The site on this tail assembly chaperone poses a problem of mixed chemistry. Its helices expose hydrophobic side chains right beside acidic and basic ones, so a binder has to cover the greasy patches without stranding a charge. Nothing here rests on binding measurements; every structure and every effect is predicted.

Target sequence: MTKTLSLSDLNARAASEKAFEFEYLIEGEGTGVFISVLGQHCASVAKAINAEVNDRRRKQAVAAARNAKARPDSAEYEPIEDDIAFGQRLAALRITGWRGIAEDFTPERALQLCQDNPDVASQALDASNNLANFMKPSPAK

Starting minibinder, 88 residues: SSAEARADRRFVSRIKVRLQGIDVRLENAGEPEDIPRLEATMDQLELVERQLRRVRRRHPDDPRIDAALARVAELKARVRDLLRRARR

In silico complex, binder last:
């Protein structure tokens, strides 16, 4: 059973719908905090990402239209903070639960956690974007 | 110092999150009227690259910094390609 994979073995979307739990690490040390994420190809995550992309494009189109009507000397920059905030929302979208944190999980608290803790956001993105975390072979035992 | 090392680590993590945001935004770029936004993105990536190189000098053996620099290089190449297409 070494090289032949079925279509269902390769179905990244279906595999990504089962949550993967990782321990949040600070400088390589376990914190006792465990965070559950869905894979980036999960249908609900993909839908949520698309919604965030569309929302950002809509807000940028409104801002561009407003700036076009504003004074010409007020040419506006696209804020660098916008990409960080966007990335934080993209990370939080993958999180479905946790344990080892006193407060109960909510999506709003997950967003706050990612905003306040870049290492959490970064590790959640890594875990969610790594398909291997979701396409696990069955243990031989 | 330990405080400086922790600050550098947090900075690299924030950069990784920003690069994810840029990556997803670029996946949806493609309009000709996006040229000023693409040029601003290139400026951002060049700034991030300089900052990461500065941090790398302090932490020359940290593979996370090398990975972030590789990601920046990949995104810069994508922005160049998008700009080339938009300017045709």
């Amino acid at each position: 059973m070494t090289k032949t994979l079925s279509l269902s073995d390769l179905n990244a979307r279906a595999a990504s719908e089962k949550a993967f739990e990782f321990e949040y690490l600070i400088e390589g040390e376990g914190t006792g905090v465990f965070i559950s994420v869905l894979g980036q190809h999960c249908a609900s995550v993909a839908k949520a990402i698309n919604a965030e992309v569309n929302d950002r494009r809509r807000k940028q189109a409104v801002a561009a239209a407003r700036n076009a009507k504003a004074r010409p000397d007020s040419a506006e920059y696209e804020p660098i903070e916008d990409d960080i905030a966007f990335g934080q929302r993209l990370a939080a979208l993958r999180i479905t639960g946790w344990r080892g944190i006193a407060e109960d999980f909510t999506p709003e608290r997950a967003l706050q956690l990612c905003q306040d803790n870049p290492d959490v956001a970064s590790q959640a993105l890594d875990a969610s974007n790594n398909l291997a975390n979701f396409m696990k072979p069955s243990p031989a035992k | 110092s330990s405080a400086e090392a922790r600050a550098d680590r947090r900075f690299v993590s924030r950069i990784k999150v920003r690069l994810q945001g840029i990556d997803v935004r670029l996946e949806n770029a493609g309009e000709p009227e996006d040229i000023p936004r693409l040029e601003a993105t290139m400026d951002q990536l060049e700034l991030v690259e300089r900052q990461l190189r500065r941090v790398r000098r302090r932490h020359p053996d940290d593979p996370r910094i090398d990975a972030a620099l590789a990601r920046v290089a990949e995104l810069k190449a994508r922005v160049r390609d998008l700009l080339r297409r938009a300017r045709r």

The starting binder lays its first helix across the site. Its V17 sits against target G87, Q88 and A121, R18 against target I80 and I84, and V24 against target F86 and L90. Salt bridges run from binder R9 to target E27 and D119, from K16 to target D126, and from R25 to target D83, although R25 also lies near the target's like-charged R56. From the second helix, Q44 touches target I80. Mutations are always in the binder, and each variant is built on and compared with the best design so far, the incumbent.

The S13R and R25W pair is predicted to hurt badly. In the incumbent, S13 fits against target P118 and D119 and hydrogen bonds to the latter, while R25 pairs with target D83. The variant cannot be placed reliably on the target. Two bulky replacements may keep the first helix from seating, but their effects cannot be separated.

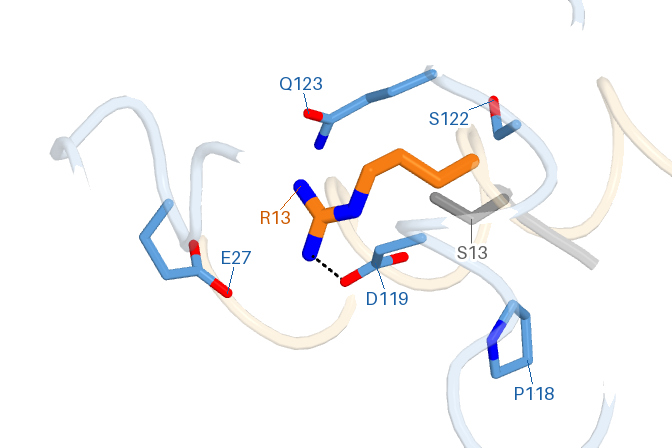
S13R near target P118, D119 and S122, with the old side chain gray, the new one orange and target residues blue. Dashes in these pictures mark polar contacts in a single prediction; a bond that most other predictions lack is treated as absent in the text.

The variant with R18V and Q44K is modelled to bind less tightly than the incumbent. V18 still covers target I80 and I84 and adds D83. K44 leaves target I80 to form salt bridges with E78 and D83, but brings its charge close to target R56, and binder I22 loses its contact with D83. Those costs may outweigh the new ion pairs.

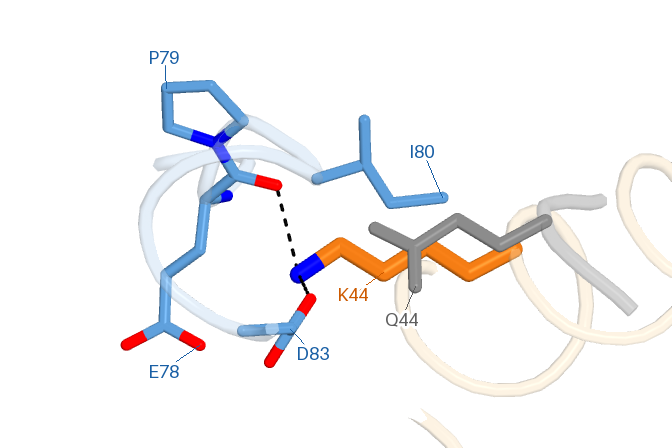
Q44K beside target E78, P79, I80 and D83.

Together, G21A and E31A sharply decrease predicted affinity. Loop position 31 has no lasting contact either way. G21 only grazes the target, whereas alanine presses on target D83 and F86, and binder I22 and N28 lose their contacts. A plausible reading is that even a methyl group here props the helix away from the surface.

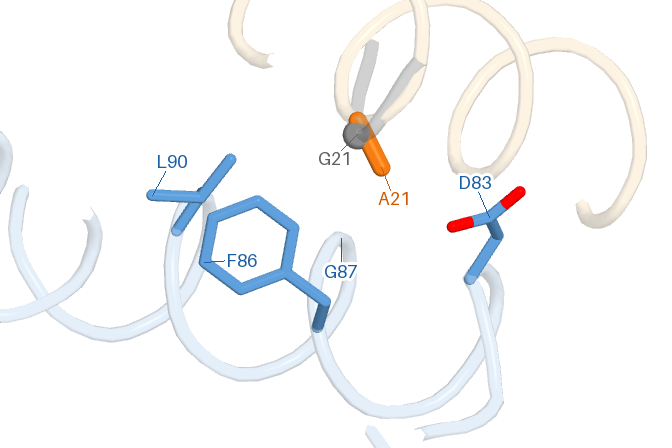
G21A facing target D83, F86, G87 and L90.

R14T with A40N seems to help in the prediction, and this variant becomes the incumbent. The long R14 merely brushes the target, while the compact threonine settles on target I84, and binder R18 gains contact with target D83. N40, on the second helix, has no steady partner. The contacts point toward position 14, though neither mutation is tested alone.

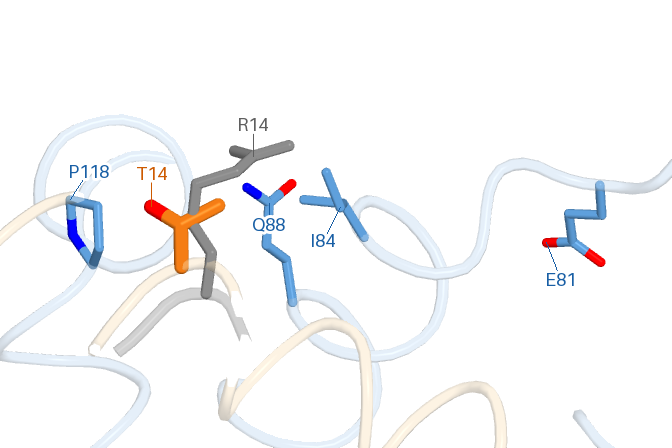
R14T among target E81, I84, Q88 and P118.

The variant carrying R25Q, R37K and Q44H is expected to bind far less tightly than the new incumbent. Q25 replaces the repulsion from target R56 with a hydrogen bond but gives up the salt bridge to target D83. R37 rests on target Q60, which lysine hardly reaches, and H44 picks up target I80. Losing the D83 and Q60 contacts together may be too much for those gains to cover.

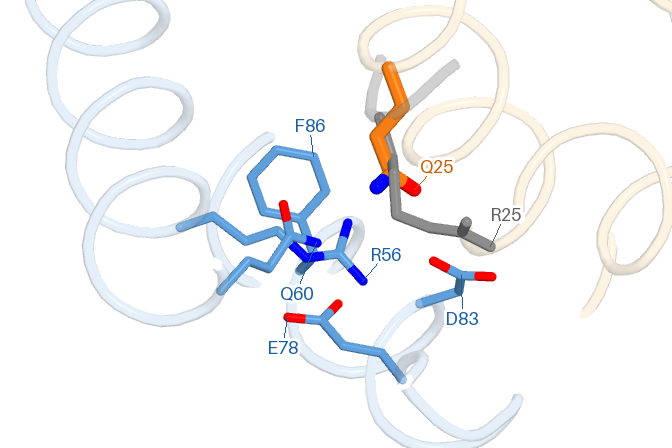
R25Q with target R56, Q60, D83 and F86.

Introducing V24W and R25W greatly decreases computed affinity. The incumbent's V24 lies on target F86 and L90, and its R25 between target R56 and D83. With tryptophans at both positions, no dependable binding arrangement emerges. Two adjacent indoles are probably more than this end of the helix can fit against the target.

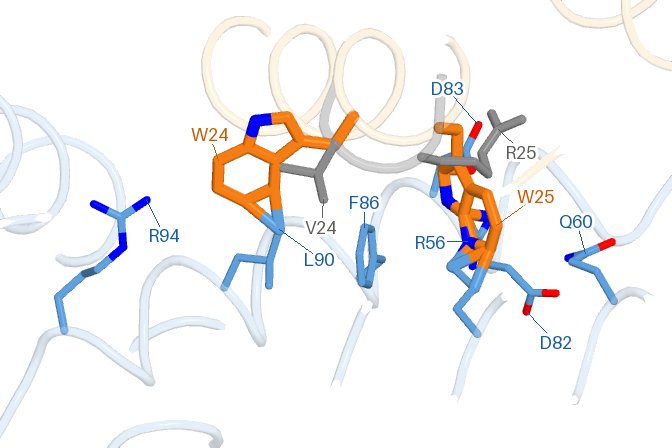
V24W and R25W near target R56, D83, F86 and L90.

K16R with Q44H is predicted to hurt. Arginine keeps the salt bridge to target D126 but lacks the lysine's hydrogen bond to target S122. H44 meets target I80, where Q44 only skims D83, and binder N40 gains a hydrogen bond to the backbone of target E78. With gains offsetting the loss, the contacts do not readily explain the decline.

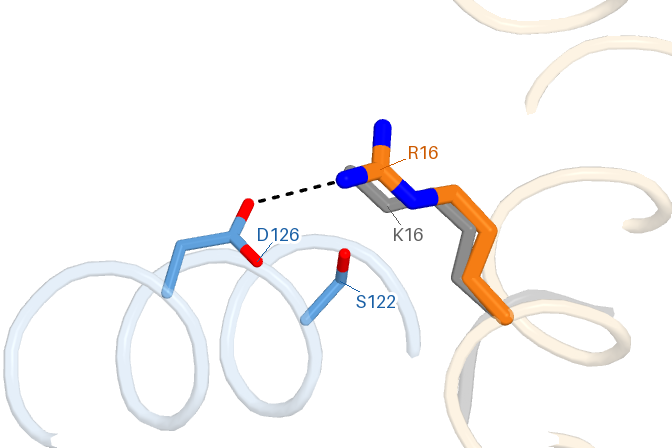
K16R beside target S122 and D126.

The R18F, R25Q and Q44H variant is modelled to bind more tightly, and all three mutations are carried forward. F18 spreads over target I80, D83 and I84, an aromatic ring being a natural cover for two isoleucines. Q25 hydrogen bonds to target R56 instead of repelling it. H44 lies against target P79 and I80 and hydrogen bonds to D83 and the E78 backbone. Binder N40 also reaches that backbone and V17 adds target L125, although R37 now approaches the like-charged target R57.

Both R25Q and Q44H have already appeared in losing variants, so context matters. Perhaps F18 helps seat the histidine, which then gives target D83 a polar partner in place of R25.

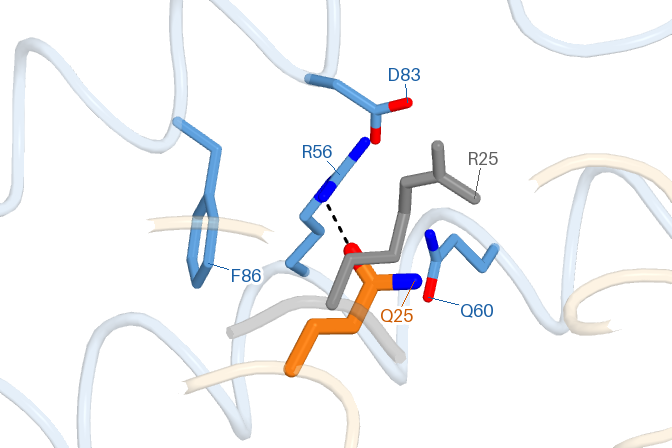
R25Q shown with target R56, Q60, D83 and F86.

Combining K16R, F18L and V24R leaves predicted affinity about the same, so the incumbent stays. R16 this time holds both target S122 and D126, and L18 covers the same residues as the phenylalanine. R24 keeps target L90 and adds I49, presumably using the hydrocarbon part of its side chain. Each replacement largely preserves the job of the residue before it.

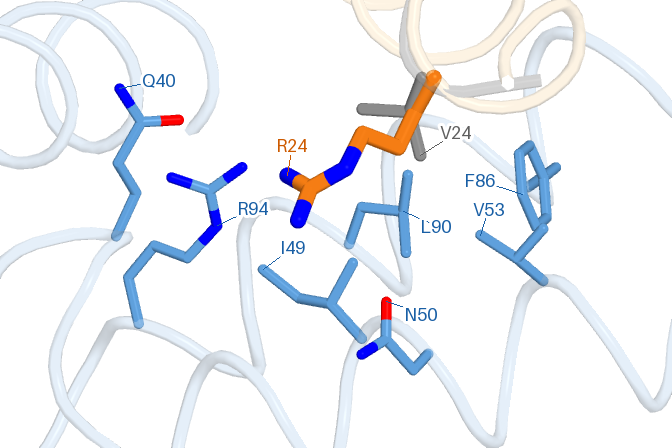
V24R near target I49, V53, F86 and L90.

R9Q with T14I seems to do little in the model. Q9 gives up the salt bridge to target E27, while I14 keeps target I84 and extends to P118. Either both effects are small or the added packing offsets the lost ion pair.

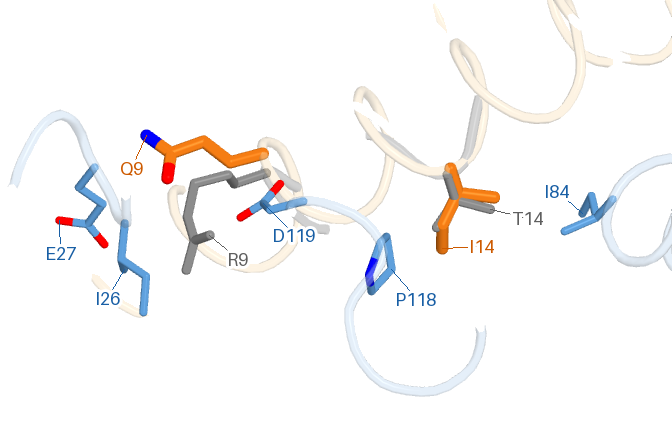
T14I and R9Q with target E27, I84, P118 and D119.

The R10N and N28V variant is expected to bind about as tightly as the incumbent. N10 rests on target P118 just as the arginine does. In the binder's loop, V28 turns a glancing contact with target R57 into packing and a backbone hydrogen bond, with no evident net benefit.

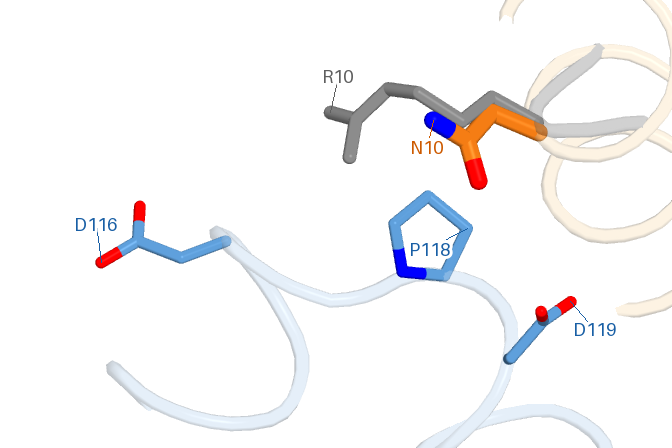
R10N beside target D116, P118 and D119.

Making Q20L and G21M together strongly decreases modelled affinity. L20 stays on target L125 but cannot hydrogen bond to target N129. M21 pushes against target D83, F86 and G87. Despite some gains elsewhere, binder V17 loses target Q88, I22 loses target D83, and Q25 loses its bond to target R56. As with alanine, a side chain at position 21 appears to disturb its neighbours' contacts.

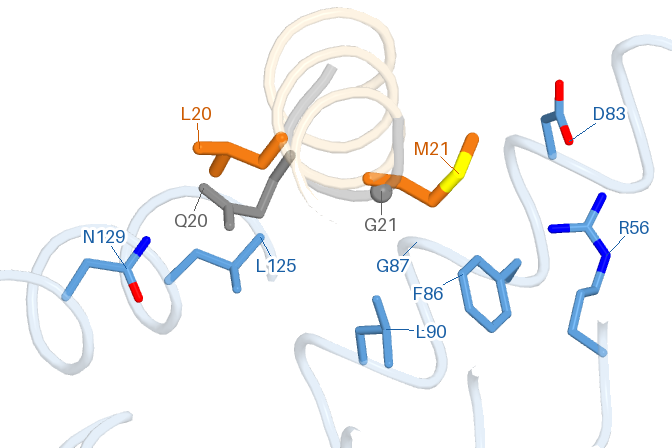
G21M and Q20L facing target D83, F86, G87, L125 and N129.

The set of V17E, N28L and L47I is predicted to hurt. V17 nestles among target G87, Q88, A121, S122 and L125. Glutamate finds a hydrogen bond to the S122 backbone but loses Q88 and L125, and binder I22 slips off target D83. L28 gains target V53, and position 47 remains peripheral. The likeliest cost is stripping water from a carboxylate in a pocket suited to valine.

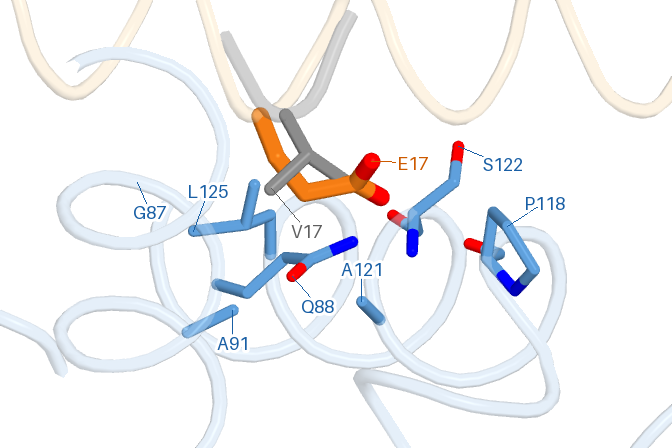
V17E among target G87, Q88, A121, S122 and L125.

With R9L and Q20M, the variant is computed to bind about as tightly as the incumbent. The salt bridge to target E27 and the hydrogen bond to target N129 both go, while the flexible methionine keeps target L125 and adds G87 and L90. Nonpolar packing may be a fair exchange for those polar contacts.

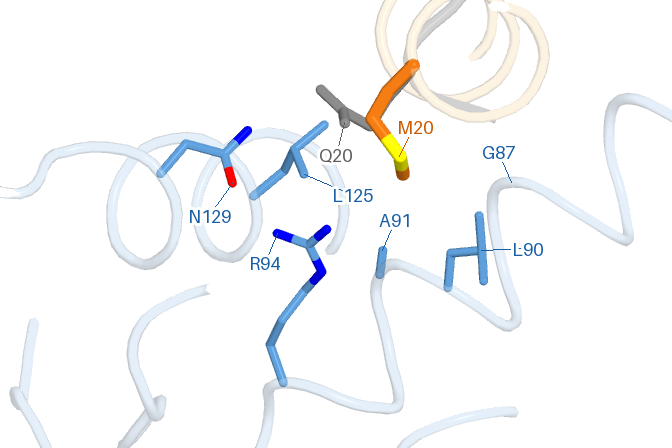
Q20M near target G87, L90, L125 and N129.

Within the binder, R10I and E27R do not appreciably alter predicted affinity. Isoleucine lies on target P118, as arginine and asparagine do. The binder's E27 only grazes target R57, and its replacement has no steady contact, which probably explains why a charge reversal is tolerated there.

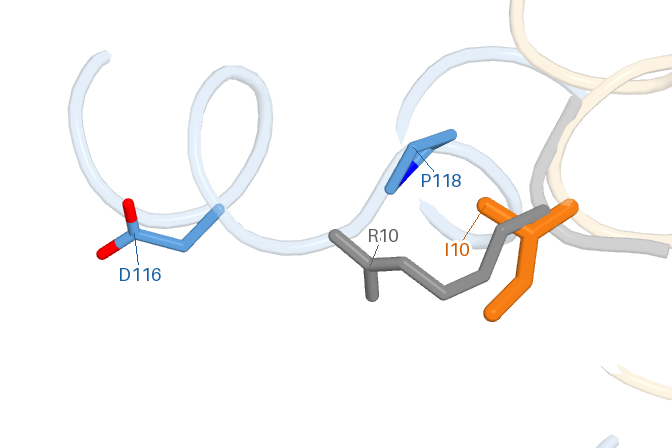
R10I beside target D116 and P118.

K16L, V17Q and I22R together are predicted to hurt severely, and the variant has no trustworthy placement on the target. Leucine cannot reproduce the bonds from K16 to target S122 and D126, glutamine brings a longer, polar chain to the valine's pocket, and arginine replaces the isoleucine lying on target D83. Any of these could contribute, though the result echoes the variant containing V17E.

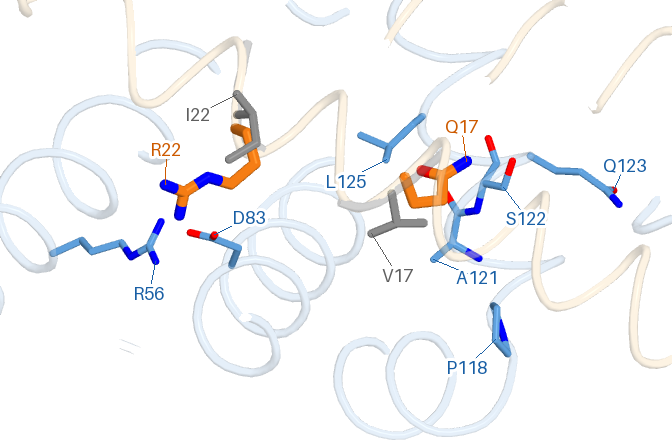
V17Q and I22R, overlaid on the incumbent's pose, with target R56, D83, A121, S122 and L125.

The K16Q, I22V and R37H variant is modelled to bind about as tightly as the incumbent. Q16 loses the bonds to target S122 and D126, and V22 falls short of target D83. H37 keeps target Q60 while removing the positive charge near target R57. That relief may balance the losses, or the lost contacts may simply be worth little.

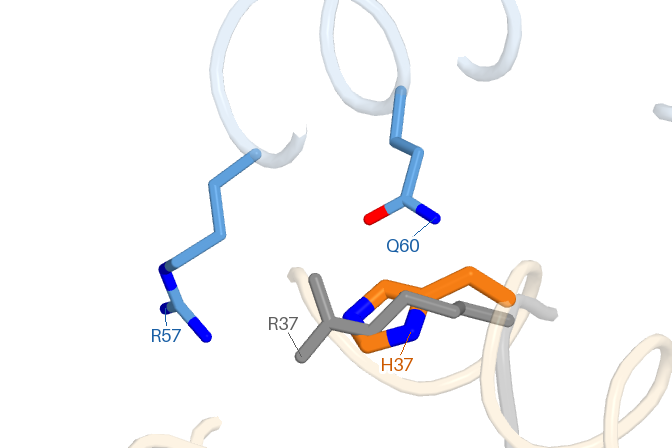
R37H beside target R57 and Q60.

Pairing F18T with I22R decreases predicted affinity. Threonine retains target D83 and I84 but no longer covers I80. R22 gains a salt bridge to target D83 at the price of approaching target R56, and binder V17 loses target Q88. Both the smaller hydrophobic cover and the repulsion are plausible causes.

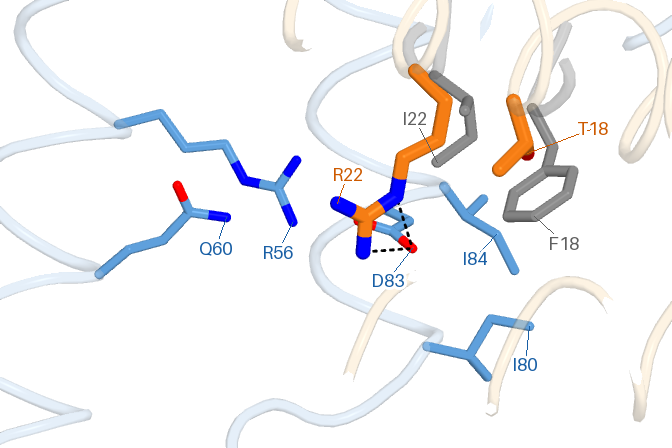
F18T and I22R with target R56, I80, D83 and I84.

The best design overall carries R14T, R18F, R25Q, A40N and Q44H. It is predicted to bind far better than the starting design, and its interface is modelled with confidence.

Final sequence: SSAEARADRRFVSTIKVFLQGIDVQLENAGEPEDIPRLENTMDHLELVERQLRRVRRRHPDDPRIDAALARVAELKARVRDLLRRARR

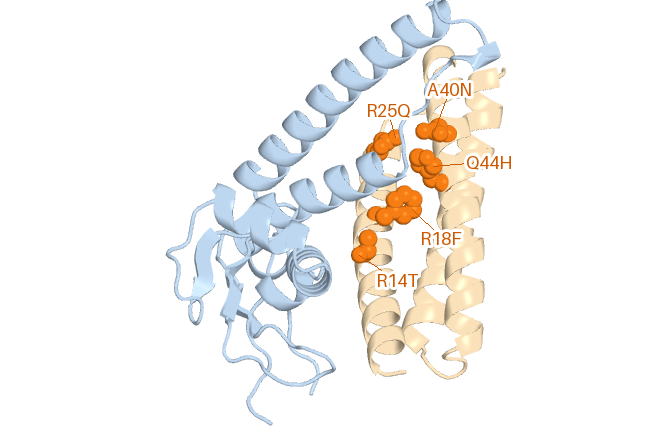
The final complex, with the target pale blue, the binder pale orange and the side chains that differ from the start as orange spheres.

Because the mutations come in groups, what this target wants at any one position is an inference. The predictions favor a closely seated first helix, with a compact hydrophobe such as valine at 17, phenylalanine or leucine at 18 over target I80 and I84, and glycine at 21. Threonine or isoleucine at 14 extends the cover of target I84, and serine at 13 supplies a small hydrogen-bonding partner for target D119. Around target R56 and D83, they favor neutral polar groups: glutamine at 25 and histidine at 44, provided these come with a large hydrophobe at 18, while N40 holds the backbone of target E78 and arginine or histidine at 37 rests on target Q60.

Binder positions 9, 10, 16, 20, 24, 27 and 28 each accept at least one substitution in variants of about equal predicted affinity. The predictions disfavor a side chain at 21, a polar or charged residue at 17, a small residue at 18, and tryptophan at 25 combined with added bulk at 13 or 24. They also argue against reaching for target D83 with a new positive charge from 22 or 44, since in both cases that charge ends up beside target R56 as well.